Our target was the cobalamin biosynthesis protein from Arsenicicoccus dermatophilus.

This was its sequence: MDELVVGVGTRAGIDPEVVWALVDDLRDGREVTAVVTSERKATEPAVLALAAYLGASLQVYADEELTGQPVAEPSERVTRLVGVPSVAEAAVLAAGAEVLARGRCPTATAVLGRRVVSLG

And this was the minibinder we started from: QPRVVELSPEQVKYALSHIFRKIIFFFRRVRDGSGGPSGKRRILKRIKSYIKVFLILVRILEEAAEEEQ

Structure prediction before any mutation:
């Protein structure tokens, strides 16, 4: 069975509604079972609210796990000082998911991914 | 391997405070008549979305309190 995951990259203090509106556009009513992002976002209110809004688990990756991912767009974390990091796509790839769609606004990036659920 | 974030009561309360502030912010916009009739409808829809998330977070706190008993 396949499941949908969403990777997010947000600036600190972002309005939660901005994030879940972006995610709603990508998922088009489908169930998302996990929100994936950087460990640095584990306490970000907008990210916590997104996971609650979706009914999804929140899963975070260490920066080392994210910097090794073969993202389609330039992913050097230093070059993302303009506030739109590729954390979203890197987290989806780190989760073993295939990228289905990407969305962004000035303060956030969301990436929808699909992965095979392993039963063990 | 990712770390699954366990939502502690402190993290949930922190998120609740932000959600509550957004509800109050948008309610003030409705009260003050910002954006005319169509703008008011859009703001009310946003308030409803924030209330939905607020209630989910409160339920998480309720469940945590029951487990401590």
């Amino acid at each position: 069975m396949d499941e949908l995951v969403v990777g997010v990259g947000t600036r600190a203090g972002i309005d939660p509604e901005v994030v879940w509106a972006l995610v709603d556009d990508l998922r088009d009513g489908r169930e998302v079972t996990a929100v994936v992002t950087s460990e640095r976002k584990a306490t970000e209110p907008a990210v916590l609210a997104l996971a609650a809004y979706l009914g999804a688990s929140l899963q975070v990756y260490a920066d080392e796990e994210l910097t090794g991912q073969p993202v389609a767009e330039p992913s050097e974390r230093v070059t993302r000082l303009v506030g739109v990091p590729s954390v979203a796509e890197a987290a989806v790839l780190a989760a073993g998911a295939e990228v289905l769609a990407r969305g962004r606004c000035p303060t956030a990036t969301a990436v929808l991914g699909r992965r095979v659920v392993s039963l063990g | 391997q990712p770390r699954v974030v366990e939502l502690s009561p402190e993290q949930v309360k922190y998120a609740l405070s932000h959600i509550f502030r957004k509800i109050i912010f948008f309610f003030r916009r409705v009260r003050d008549g910002s954006g005319g009739p169509s703008g008011k409808r859009r703001i009310l829809k946003r308030i409803k979305s924030y209330i939905k998330v607020f209630l989910i977070l409160v339920r998480i706190l309720e469940e945590a309190a029951e487990e401590e008993q």

Every structure and binding outcome here is a computed prediction, not a measurement.

We began with F to R at position 26, in the binder's first helix, and computed binding went down. F26 had no lasting contact with the target, and the arginine variant could not be placed with confidence, so the contacts offered no explanation. The starting design remained our baseline, the best design so far.

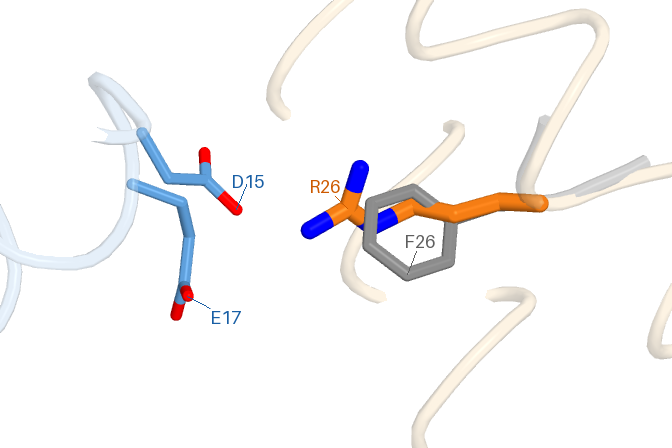
F to R at position 26, laid onto the earlier design's pose near target D15 and E17, with the old side chain gray, the new one orange and target residues blue. In every panel, a dashed line is a polar contact in that particular model; a bond that most other predictions lack is treated as absent in the text.

Next came Q to S at position 1, which left computed binding about level. Both residues hydrogen-bonded to target E65 through their backbone, which probably made the side chain unimportant. We kept the glutamine.

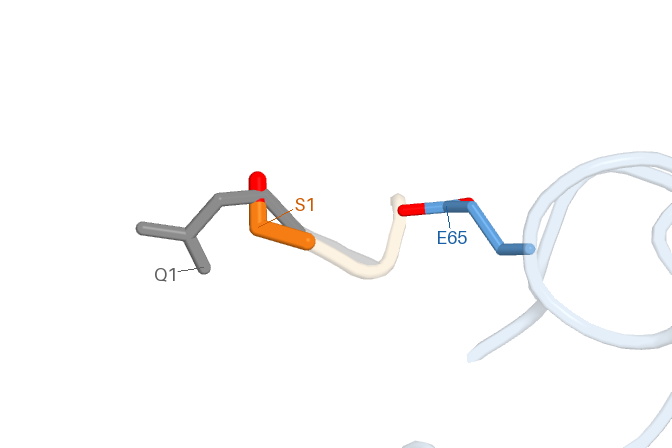
Q to S at position 1, with target E65.

In round three, K to N at position 22 made little difference to predicted stability. In the first helix, K22 had formed a salt bridge with target D15, whereas the shorter, neutral asparagine found no consistent partner. That bridge apparently contributed little, and the baseline stood.

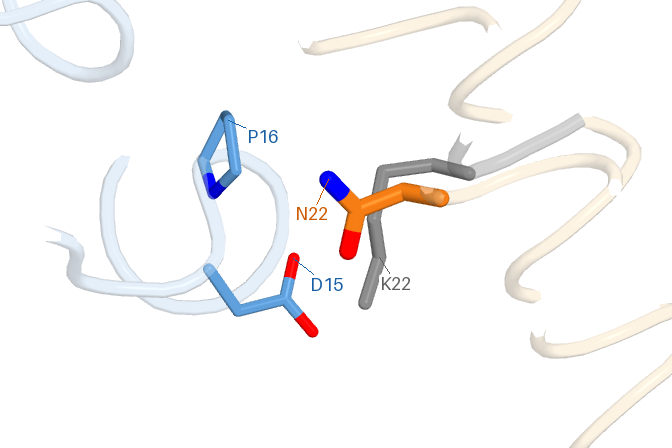
K to N at position 22, with target D15 and P16.

Y to R at position 50, in the second helix, was predicted to destabilize the complex. The tyrosine had lain against target E17 and W20, hydrogen-bonding to D15 and the backbone of E17. With arginine, no reliable binding arrangement emerged. A positive charge might seem suited to those acidic neighbors, but it presumably could not replace the aromatic ring. Y50 stayed.

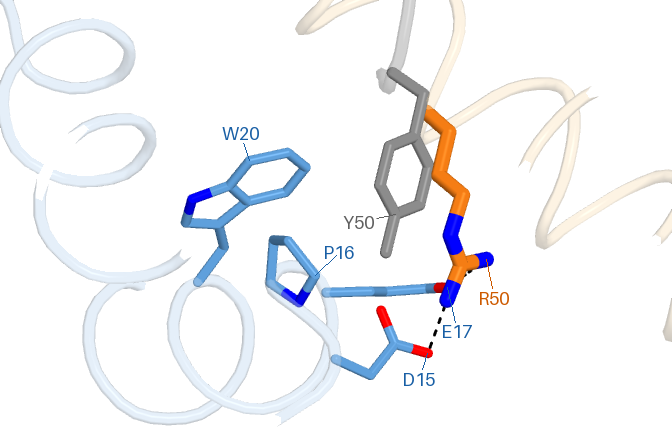
Y to R at position 50, with target D15, P16, E17 and W20.

Round five tried K to R at position 22, and computed binding held steady. Arginine preserved the charge and the salt bridge to target D15, while binder H18 picked up a contact with target P16. Neither brought a clear benefit, so lysine remained.

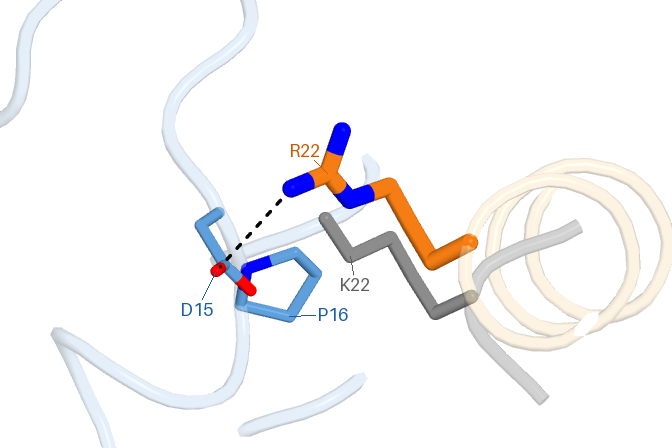
K to R at position 22, with target D15 and P16.

With Q to T at position 11, predicted stability was essentially unchanged. Early in the first helix, glutamine had hydrogen-bonded to the backbone of target A42 and touched T43; threonine leaned on target L48 instead. Elsewhere, binder L7, Y14 and S49 gained contacts while Y50 lost its hold on target E17 and W20. These shifts may have cancelled out, and the mutation was set aside.

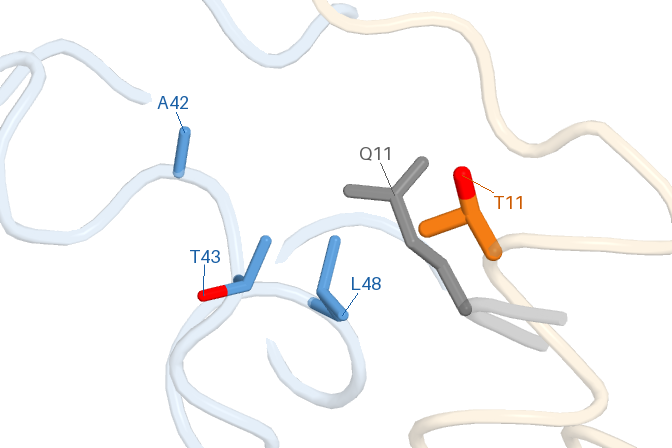
Q to T at position 11, with target A42, T43 and L48.

Then A to L at position 15 was predicted to stabilize the complex. From the first helix, alanine had reached only target L48, but leucine spanned both P45 and L48. Covering more of this nonpolar patch probably explained the gain. Binder K52 also met target Y53, although binder Y50 lost its hydrogen bond to target D15 and binder L57 left target A52. This design became the baseline.

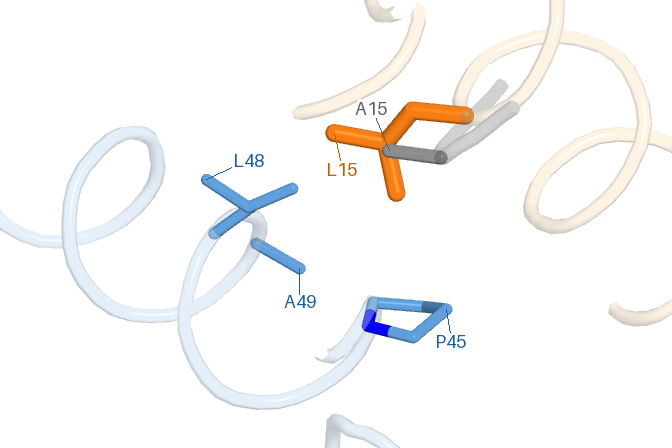
A to L at position 15, with target P45, L48 and A49.

In round eight, P to V at position 2 hardly moved computed binding. Proline, in the binder's opening loop, had rested against target Y61, and valine touched both Q59 and Y61. Either compact, nonpolar side chain seemed to suit this target strand. We continued with proline.

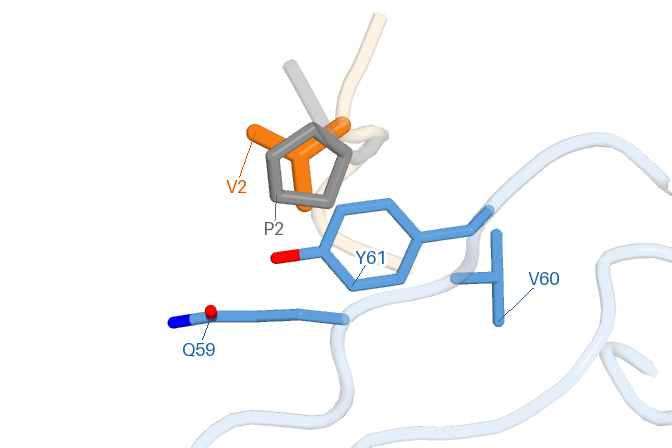
P to V at position 2, with target Q59, V60 and Y61.

L to Q at position 15 sent computed binding down. Glutamine still touched target L48 but no longer P45, and the bridge from binder K22 to target D15 disappeared, as did the packing of binder Y50 against target E17. Glutamine is close to leucine in size, so its polar amide was the likely mismatch. Leucine was retained.

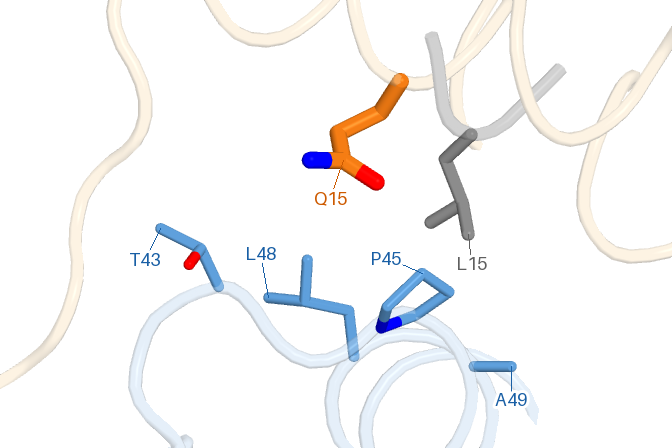
L to Q at position 15, with target T43, P45, L48 and A49.

Round ten, L to Y at position 15, was predicted to destabilize the complex. Where leucine had fitted against target P45 and L48, tyrosine left the binder's placement uncertain. Its ring may have been too bulky, though we had no dependable contacts to confirm that. The baseline kept L15.

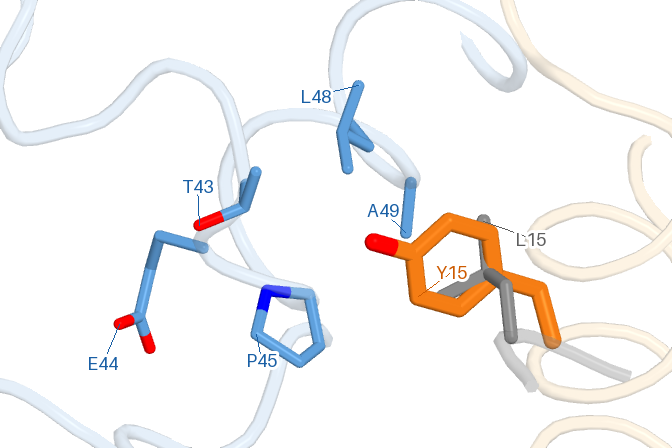
L to Y at position 15, with target T43, E44, P45, L48 and A49.

After P to D at position 2, computed binding fell. Aspartate gave up proline's contact with target Y61 and found no stable replacement. Its neighbors loosened too: Q1 lost its hydrogen bond to target E65, and R3 its packing against target V60. Since valine had been tolerated, this spot appeared to prefer a nonpolar residue to an acidic one. Proline stayed.

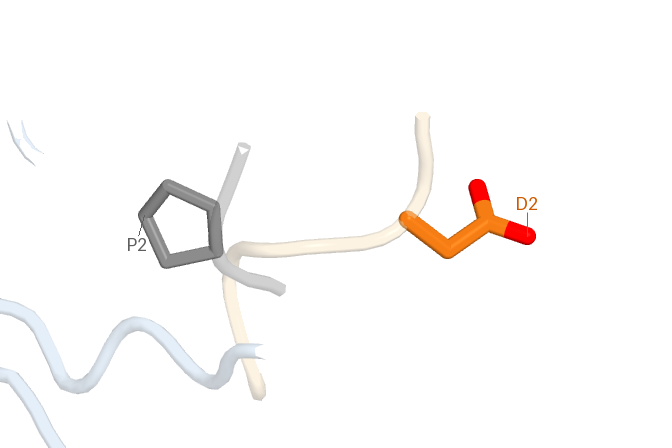
P to D at position 2, with the old binder laid onto the new pose and no target residue near enough to draw.

With H to Y at position 18, computed binding went up. In the first helix, histidine had touched target P45, while tyrosine settled against target P16. Aromatic rings often stack well on proline, and the larger ring may have offered a better surface. Meanwhile, binder F26 came into contact with target E17, and binder K52 traded its packing against target Y53 for a hydrogen bond to that residue's backbone. We carried Y18 forward alongside L15.

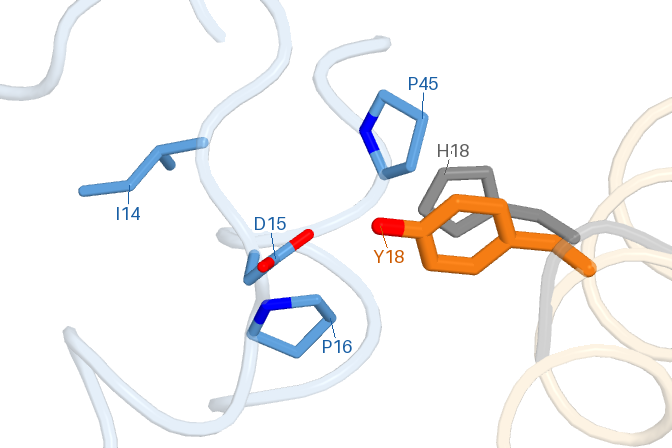
H to Y at position 18, with target I14, D15, P16 and P45.

Round thirteen brought V to L at position 5, which was predicted to destabilize the complex. In the opening loop, valine had nestled among target A42, L58 and V60. Leucine preserved the backbone hydrogen bond with L58, but its side chain now touched that residue alone. Both are hydrophobic, so shape probably mattered, with the shorter valine fitting more snugly. The mutation was dropped.

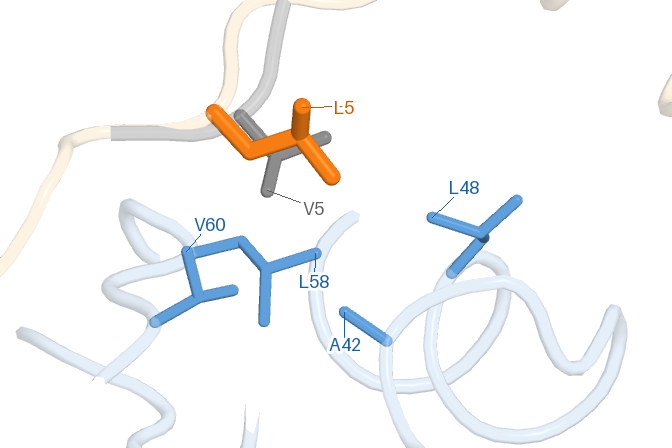
V to L at position 5, with target A42, L48, L58 and V60.

Then we had K to D at position 22, and computed binding stayed about the same. The salt bridge to target D15 gave way to a negative charge close to that same aspartate, and binder F26 and K52 lost their contacts. You might have expected a penalty, but as with asparagine and arginine, charge here seemed to matter little. The baseline was unchanged.

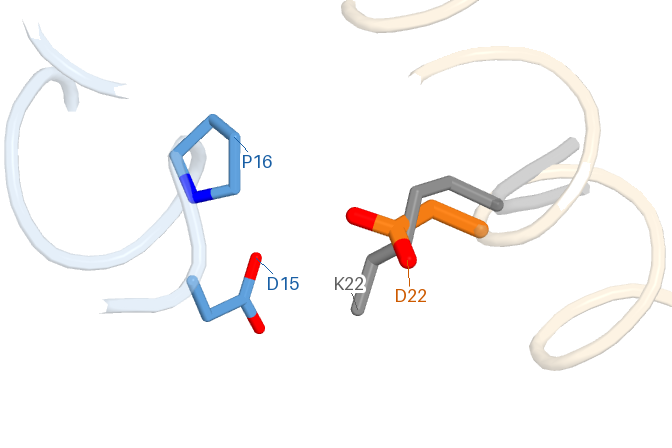
K to D at position 22, with target D15 and P16.

I to K at position 19 was predicted to destabilize the complex severely. Isoleucine had only grazed target A49, and the lysine variant had no trustworthy placement. So light a contact did not explain so large a loss. Perhaps lysine put a charge into a sheltered, nonpolar space, or disturbed the packing of the binder's own helices. We kept I19.

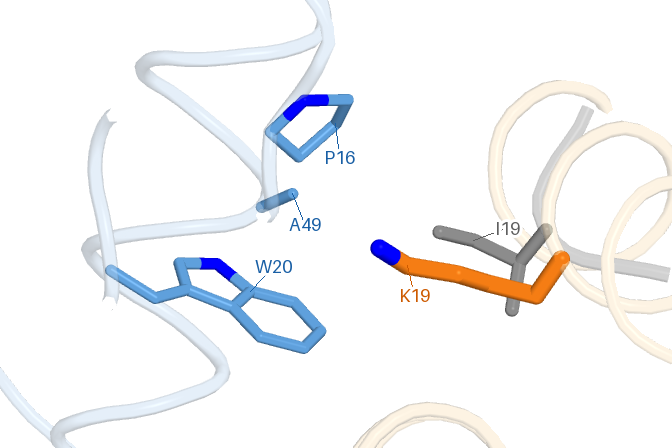
I to K at position 19, with target P16, W20 and A49.

Round sixteen repeated Q to S at position 1 on the current baseline, with no appreciable change in computed binding. The backbone hydrogen bond to target E65 again survived the swap, and glutamine again stayed.

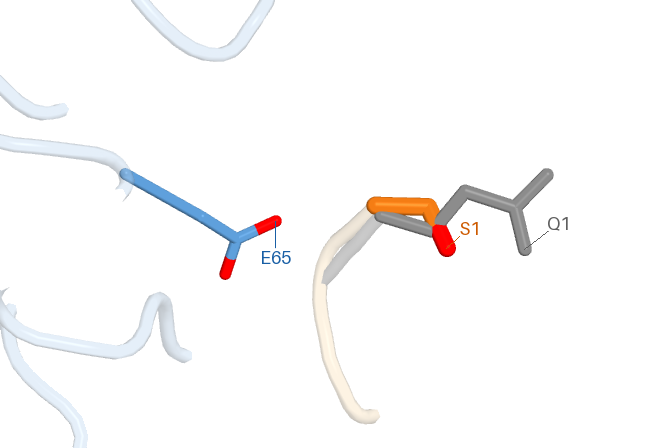
Q to S at position 1, with target E65.

Y to I at position 50 brought computed binding down. Tyrosine had covered target P16, E17 and W20, while isoleucine reached only W20, and binder K52 lost its hydrogen bond to target Y53. Together with the arginine result, this suggested that the site favored a broad ring over charge or hydrophobicity alone. Tyrosine was retained.

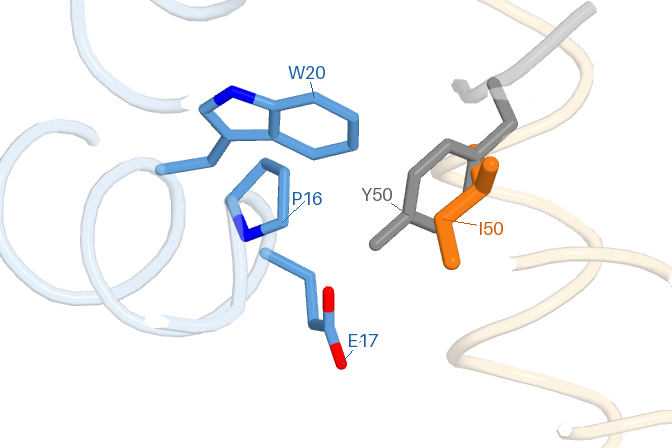
Y to I at position 50, with target P16, E17 and W20.

Round eighteen returned to F to R at position 26, and computed binding went up sharply. Phenylalanine had simply rested against target E17, but arginine formed salt bridges with both D15 and E17. That charge pairing plausibly outweighed the loss of binder K52's hydrogen bond to target Y53, and the mutation was kept. Recall that it had lowered computed binding in the starting design. L15 and Y18 may since have seated the first helix so that arginine could reach the acids, although no round separated their roles in this.

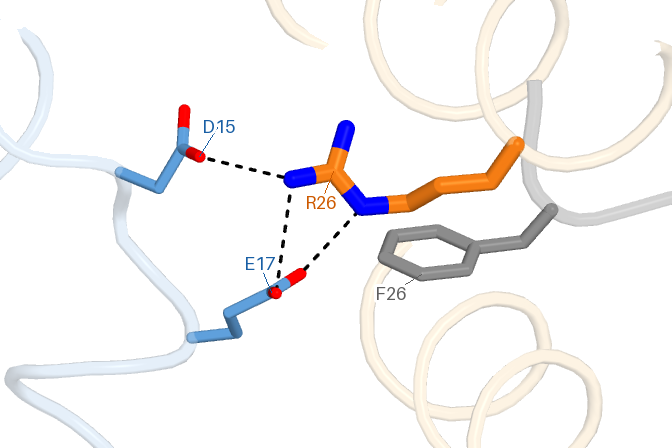
F to R at position 26, with target D15 and E17.

That gave us the best design overall, carrying L15, Y18 and R26, with a confidently modelled interface and predicted binding far above the start.

Here was its sequence: QPRVVELSPEQVKYLLSYIFRKIIFRFRRVRDGSGGPSGKRRILKRIKSYIKVFLILVRILEEAAEEEQ

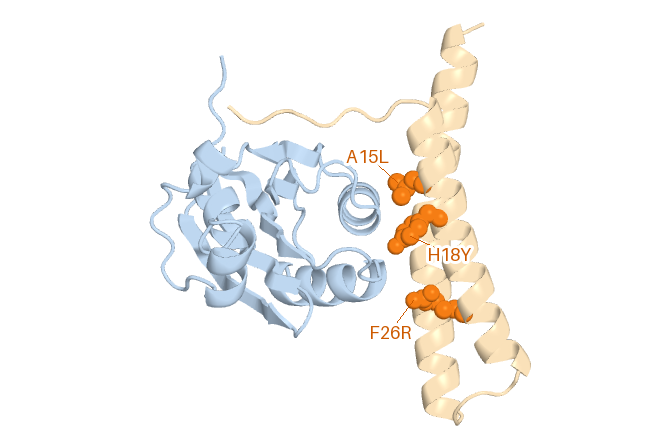
The whole final complex, with the target pale blue, the binder pale orange and the side chains that differ from the start as orange spheres.

So what did this target want from a binder? Along the first helix, the predictions favored leucine at position 15 against target P45 and L48, and tyrosine at position 18 against target P16 and P45. With those in place, they strongly favored arginine at position 26, facing target D15 and E17. They also favored keeping isoleucine at 19 and tyrosine at 50, the latter spread over target P16, E17 and W20. In the opening loop, whose backbone paired with target L58 and V60, they preferred compact nonpolar residues: proline or valine at 2, and valine at 5.

Binder positions 1, 11 and 22 tolerated the mutations tried. The predictions argued against aspartate at 2, leucine at 5, polar glutamine or bulky tyrosine at 15, giving up the ring at 50 and, above all, lysine at 19.